User: The target is a bacterial RNA pyrophosphohydrolase, and the binder is an 83-residue minibinder.

Target: MQMVDIIDKNGYRANVGIVLMNQQKELFFAKRRYQSGWQFPQGGIHLGETPENAMYRELLEETGLTENDIELLSESNNWYQYKIPKKHLRKLKKGKPFVIGQKQKWFLLKLTGVDKAISLTSSSKSQEFDSWKWIDPTLPAKQVIRFKQHVYEQVLSEFDTFFNQ

Starting binder: MKLKVEVEFYYGGKIVTQTYEIDIDELIEIFDEELKRAIKEGDEKAREEIEEEVFSAFDDMGIDSKQIQKIIKILFKVAEEKQ

The predicted pose of the binder on its target:
Amino acid sequence: MQMVDIIDKNGYRANVGIVLMNQQKELFFAKRRYQSGWQFPQGGIHLGETPENAMYRELLEETGLTENDIELLSESNNWYQYKIPKKHLRKLKKGKPFVIGQKQKWFLLKLTGVDKAISLTSSSKSQEFDSWKWIDPTLPAKQVIRFKQHVYEQVLSEFDTFFNQ
Amino acid sequence: MKLKVEVEFYYGGKIVTQTYEIDIDELIEIFDEELKRAIKEGDEKAREEIEEEVFSAFDDMGIDSKQIQKIIKILFKVAEEKQ
Repeated sequence: MQMVDIIDKNGYRANVGIVLMNQQKELFFAKRRYQSGWQFPQGGIHLGETPENAMYRELLEETGLTENDIELLSESNNWYQYKIPKKHLRKLKKGKPFVIGQKQKWFLLKLTGVDKAISLTSSSKSQEFDSWKWIDPTLPAKQVIRFKQHVYEQVLSEFDTFFNQ
Repeated sequence: MKLKVEVEFYYGGKIVTQTYEIDIDELIEIFDEELKRAIKEGDEKAREEIEEEVFSAFDDMGIDSKQIQKIIKILFKVAEEKQ
């Protein structure tokens, strides 16, 4: 089976994102290795995967959690899109950027176990994150890299009722 | 300096190989003022902004994280040599 990302006819790379909530309605937020940026877990959908299958694979790879550690609360109704800043696309391939952005399905999960089930080093793949924290739902959209901000705002708005109950 | 990075995608019903050509001198032009602050003034915030933006954009393009780290190291090395 080939682990190959999917690009749609419009140049968007198919992707999933994970909003992981604890019992206190705080969200898992993690720092990528070797840089200062914080984000939610996300990753490409491979050929032959459903969005949900890709989500569980990314959950395991990035946090060490399995389906038995969480409750799936919601899947976003829409694909949320954003474009990669054009200045980066122009420098990489003149005239015809192949990948212009990402389109993402988002999943809201609730951790049903304890925090110690979370492991950033349990995957056989290269470690993606080197730190994580629980963060208030109002903060991630203000802290993520600017070109992802609109998608974070939309996703957190769609899931808002889960955070305010 | 130009670096070549190959990525495979499923597109149009088949697996295609995309070759990205990353021009370090053009990246230096994009980040000119931020690089000057990071290198000449030791501005840690400016360095972090460059690293985060480059990493996030190239990751979204499907480039492997180890290759992105290598590109970032080369970017700063070349930029420092020009200062």

What is the site like?

Reply: The binder's first strand pairs with target loop residues D5 and I7. Its second helix lies against a largely basic surface, including target R13, R32, K87, H88 and K148. All structures and binding outcomes here are computational estimates, with nothing measured.

User: The first design is E52→M/F55→K, in binder helix 2. E52 touches target G37 and I145, and F55 rests on target R32 and Q35. What happens?

Reply: Predicted binding is far weaker, and no reliable pose emerges. Lysine may be repelled by R32, though either swap could be responsible. The start remains the working design.

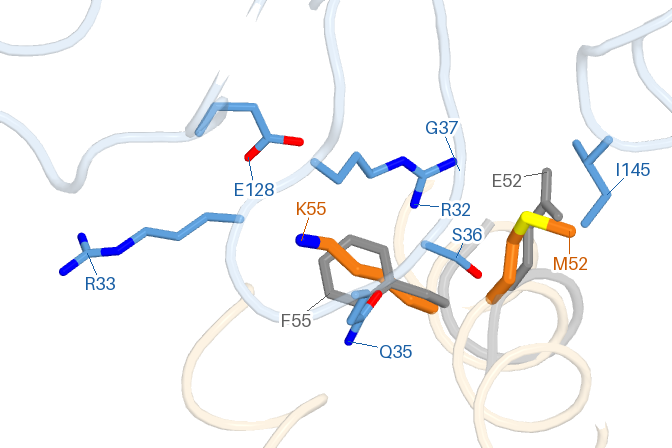
E52→M/F55→K near target R32, Q35 and I145, with old side chains gray, new ones orange and target residues blue. Here and below, any dashes link polar atoms that lie close in one sampled model; the discussion ignores those that don't recur across predictions.

User: What about I15→H/F55→W? I15, in strand 2, grazes target Q2 and V4, and F55 lies on R32 and Q35.

Reply: Predicted affinity falls. H15 meets V4, while W55 trades R32 for target Y34, perhaps fitting less well than the smaller ring.

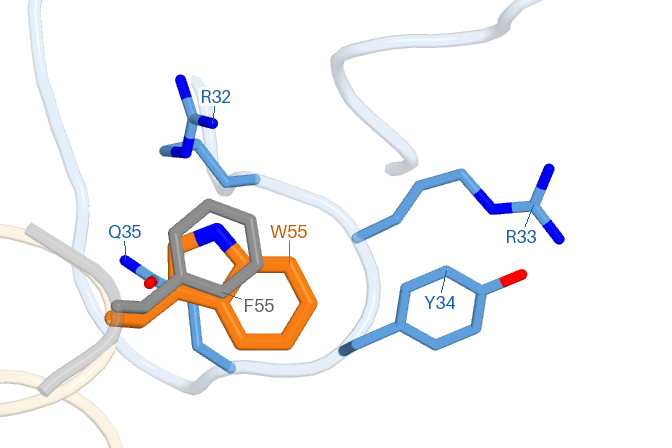
F55→W beside target R32, Y34 and Q35.

User: And F9→D/F58→Y? F9, in strand 1, covers target D5, I7 and V99; F58, in helix 2, brushes target H88.

Reply: The calculation disfavors it. Y58 makes little contact. D9 gains a salt bridge to target R13 but leaves V99, and binder Y10 loses its backbone bond to D5. This greasy patch probably suits a charge poorly.

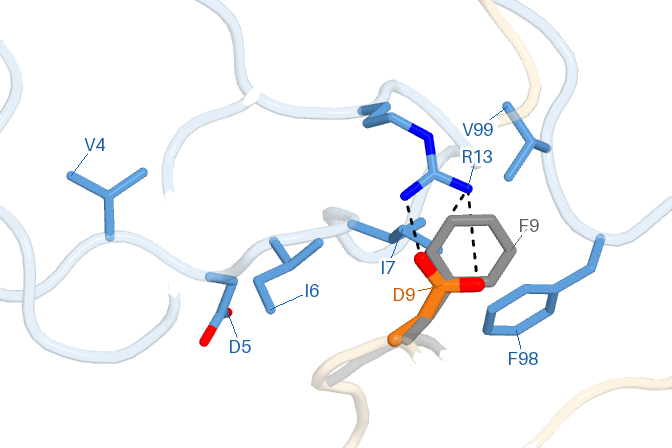
F9→D near target I7, R13 and V99.

User: Y10→K/I30→E? Y10 pairs with the target backbone and lies against I6 and L47. I30, in helix 1, touches target K87.

Reply: Predicted affinity falls steeply, leaving no trustworthy pose. Both swaps put charges where there was nonpolar packing, a plausible cost.

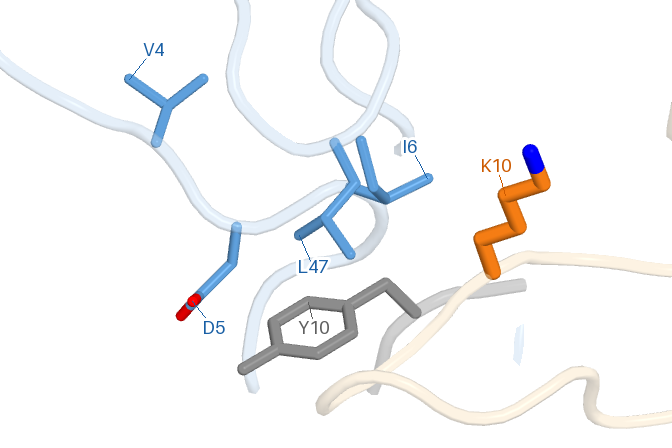
Y10→K beside target I6 and L47.

User: F9→M/D59→H? F9 covers D5, I7 and V99. D59, in helix 2, salt-bridges target R32 and has a backbone bond to R13.

Reply: Predicted binding is stronger, and this becomes the working design. M9 keeps I7 and V99, plausibly as a flexible hydrophobic substitute, and H59 rests on R32. Several polar contacts disappear, so the gain has no clear explanation.

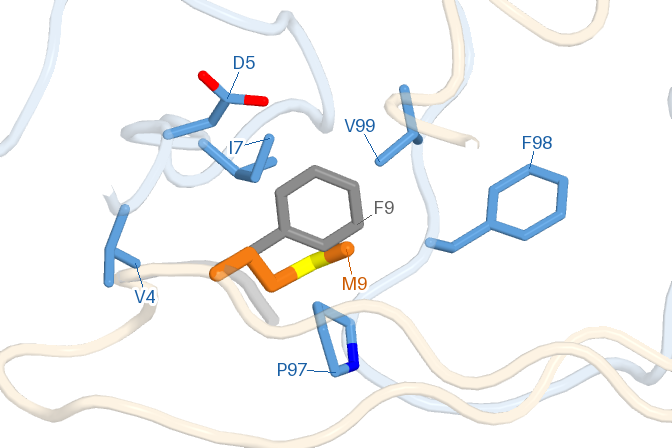
F9→M against target I7 and V99.

User: F31→H/S56→Q? F31, in helix 1, touches target H88; S56, in helix 2, touches target I145 and F147.

Reply: The calculation favors it, so both swaps carry forward. Those contacts persist, and Q56 adds a hydrogen bond to target K148. Glutamine's reach may help, though H31 could contribute too.

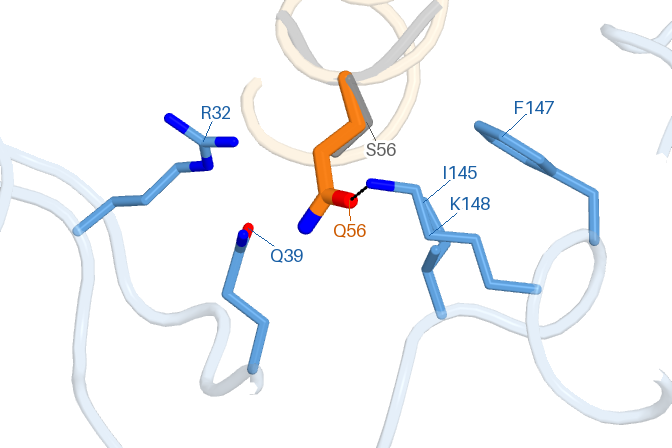
S56→Q near target I145, F147 and K148.

User: Y11→D/F58→V? Y11, in strand 1, spans target I7, D8, K9 and F98, and F58 now leans on target R90.

Reply: Predicted binding is much weaker. D11 only skims I7, and V58 has no lasting contact. Both are probably too short to replace the rings.

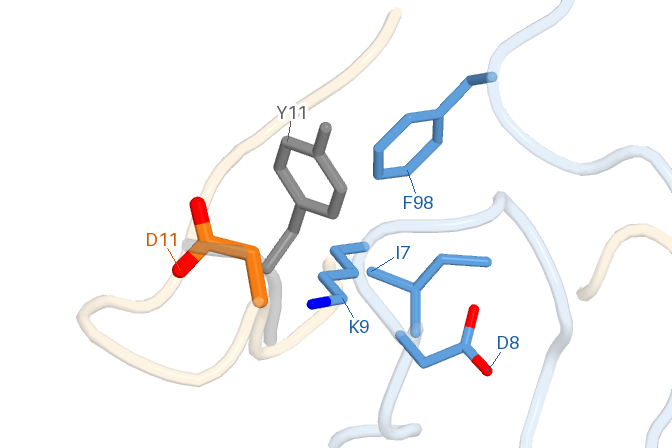
Y11→D beside target I7, D8, K9 and F98.

User: Y11→W/Q69→I? Y11 spans that same patch, while Q69, in helix 3, grazes target Y34.

Reply: It is strongly disfavored by the calculation. With no dependable pose, crowding by tryptophan is only a guess.

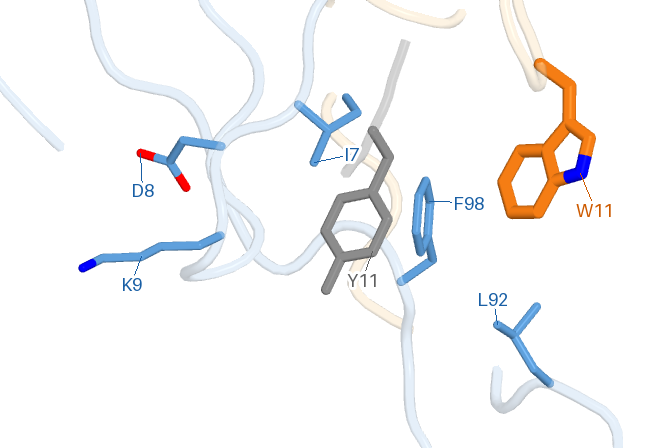
Y11→W, laid onto the earlier pose, near target I7, K9 and F98.

User: A57→D/F58→M? In helix 2, these touch target H88 and R90 respectively.

Reply: Predicted affinity falls sharply. D57 hydrogen-bonds to H88, but M58 loses steady contact. The bond may not repay the cost of burying a charge and removing a ring.

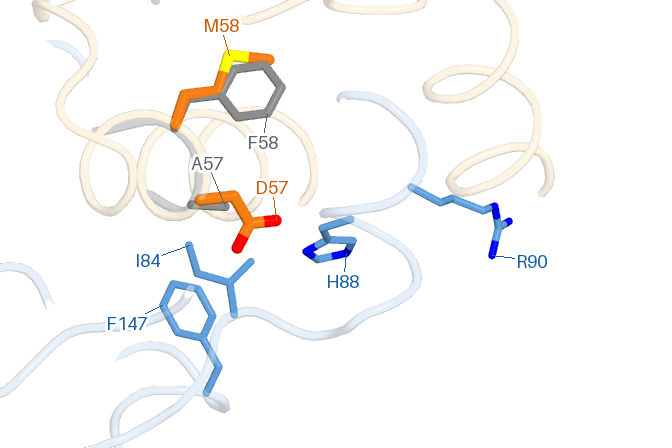
A57→D/F58→M near target H88 and R90.

User: I15→T/L27→W? I15 grazes target Q2 and V4; L27, in helix 1, grazes target H88 and R90.

Reply: Predicted binding is weaker. T15 stays peripheral and W27 settles on H88. Binder Q18 leaves target L92, but the cause of the drop is unclear.

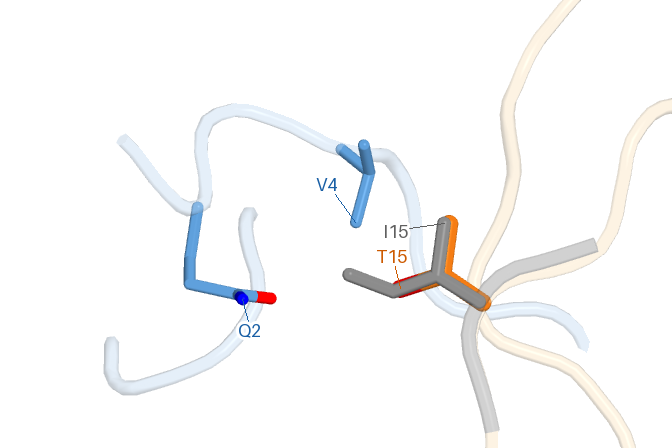
I15→T near target Q2 and V4.

User: E21→D/D60→N? E21, in strand 2, brushes target R90 and K91. D60, in helix 2, hydrogen-bonds to target Q42, Y82 and Q102 and salt-bridges K148.

Reply: The calculation disfavors it heavily, and the pose shifts. D21 remains marginal. N60 bonds to Q102 and the target K83 backbone but loses Q42, Y82 and K148, suggesting that the charge matters.

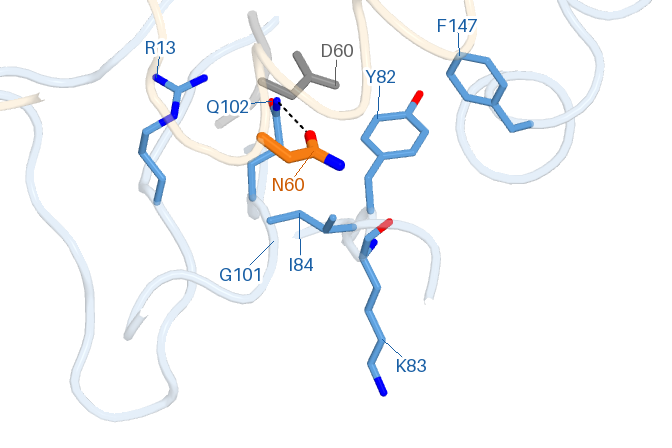
D60→N among target Y82, K83 and Q102.

User: I22→T/D60→M? I22, in strand 2, rests on target R90, and D60 holds that polar network.

Reply: Predicted affinity falls. T22 lets go of R90. M60 nestles against target Y82, I84 and F147, but packing probably cannot replace the carboxylate's bonds.

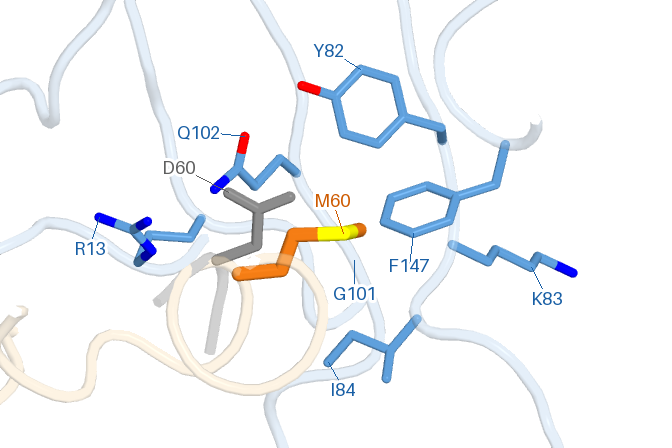
D60→M among target Y82, I84 and F147.

User: Y11→L/D60→Y? Y11 covers target I7, D8, K9 and F98; D60 bonds to Q42, Y82, Q102 and K148.

Reply: Predicted binding is far weaker. L11 retains only I7 and F98, and Y60 packs without those polar bonds. Both losses may count.

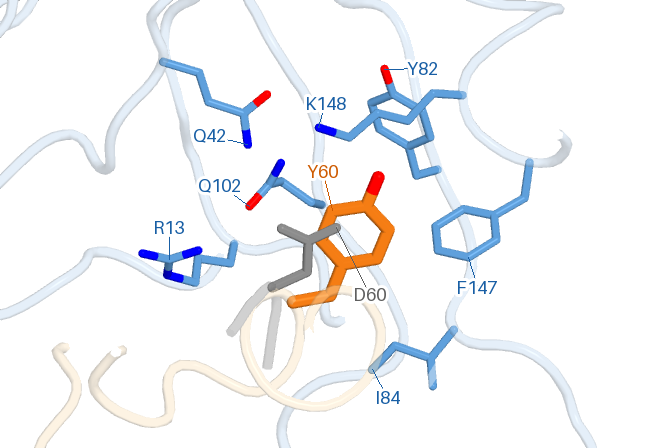
D60→Y near target Q42, Y82 and K148.

User: I15→L/V54→K? I15 skims target Q2 and V4, and V54, in helix 2, skims target H88.

Reply: It is disfavored by the calculation. L15 reaches V4 and K54 gains nothing, while binder E48 and E52 lose contacts with target S36 and I145. Lysine may unsettle that helix.

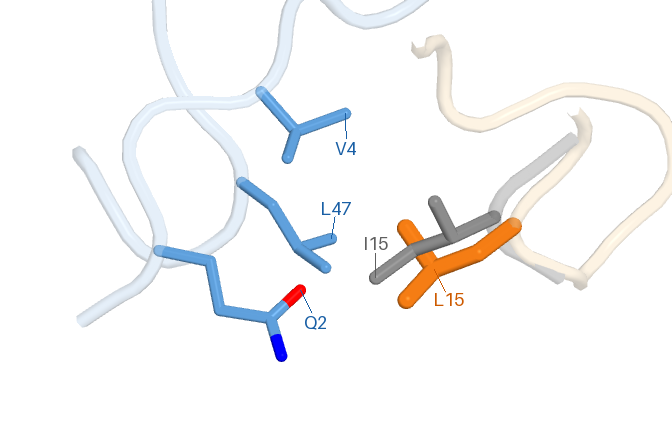
I15→L near target Q2, V4 and L47.

User: Y20→E/H59→Y? Y20, in strand 2, lies on target R90; H59 now only brushes target R13, R32 and E128.

Reply: Predicted affinity falls a long way. Y59 meets R32 and bonds to E128, but E20 leaves R90, and binder M9 and Y10 lose contacts. Removing the ring at 20 may loosen the sheet's seating.

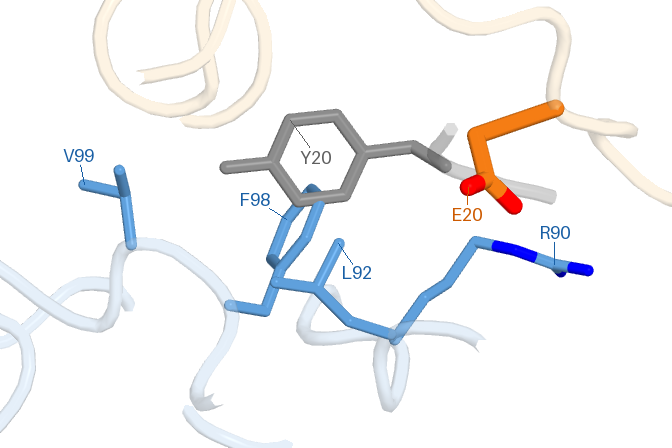
Y20→E near target R90 and L92.

User: E26→D/E52→R? E26, in helix 1, grazes target R90, and E52 touches target G37 and I145.

Reply: Predicted affinity rises, making this the working design. D26 forms a salt bridge with R90, perhaps because the shorter acid is better placed. R52 keeps both contacts, and the two contributions cannot be separated.

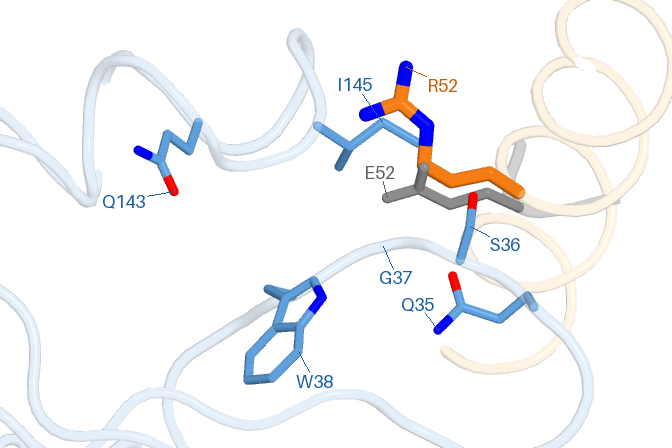
E52→R beside target G37 and I145.

User: Q18→I/Q56→S? Q18, in strand 2, touches target L92. Q56 now bonds to target Q35 and lies on I145 and F147.

Reply: Predicted binding is weaker. I18 meets target P97 instead, and binder E21 loses its backbone pairing with target K91. S56 keeps the packing but not the bond, again suggesting that reach helps.

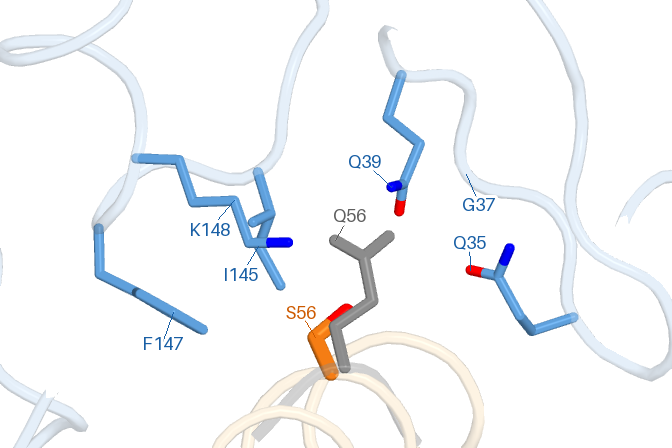
Q56→S near target Q35, I145 and F147.

User: D26→Y/G62→D? D26 salt-bridges target R90; G62, in a loop, brushes target D5 and R13.

Reply: The calculation strongly disfavors it. Y26 merely rests on R90, D62 salt-bridges R13, and strand 2 loses several contacts. Giving up the R90 bridge or glycine's flexibility could be the cost.

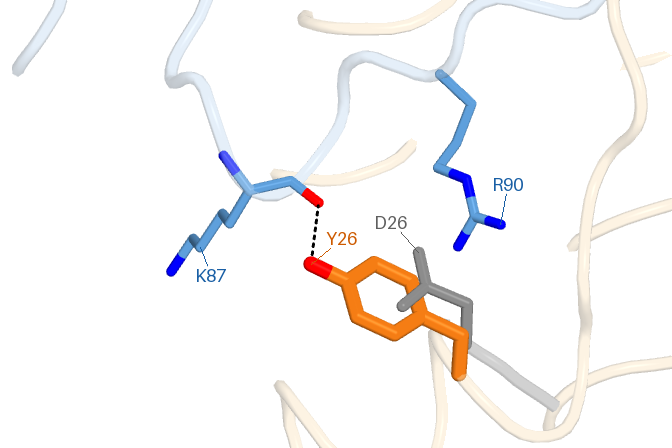
D26→Y near target K87 and R90.

User: Which design is best overall?

Reply: The one carrying F9→M/E26→D/F31→H/E52→R/S56→Q/D59→H. Its modelled interface is confident, and predicted binding is far stronger than at the start.

Final binder: MKLKVEVEMYYGGKIVTQTYEIDIDDLIEIHDEELKRAIKEGDEKAREEIEREVFQAFHDMGIDSKQIQKIIKILFKVAEEKQ

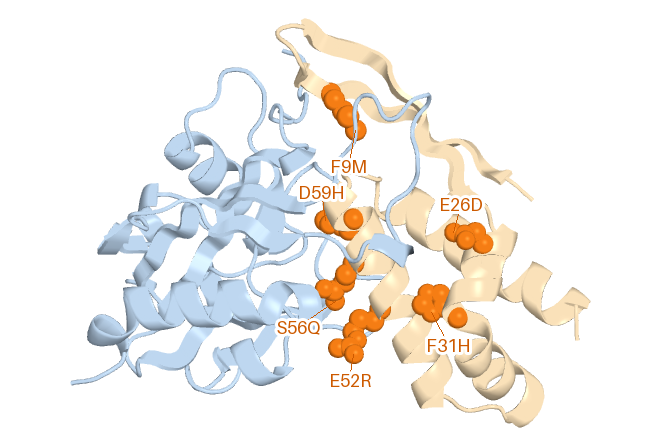
The final complex, with the target pale blue, the binder pale orange and changed side chains as orange spheres.

User: What does this target want from a binder?

Reply: Swaps come in pairs, so individual preferences are inferences. The predictions favor aspartate at binder position 60, facing target Q42, Y82 and K148. They favor a paired first strand with methionine at 9 and tyrosines at 10 and 11, covering target I6, I7, L47 and V99. Target R90 seems best surrounded by binder Y20, I22, F58 and a short acid at 26. Helix 2 does best with R52, F55, Q56 and H59, and helix 1 with H31 beside target H88.

The predictions argue against neutralizing D60, putting charges at 9 through 11, or giving up the rings at 20, 55 and 58. A new salt bridge or hydrogen bond is no guarantee, especially when existing packing is lost.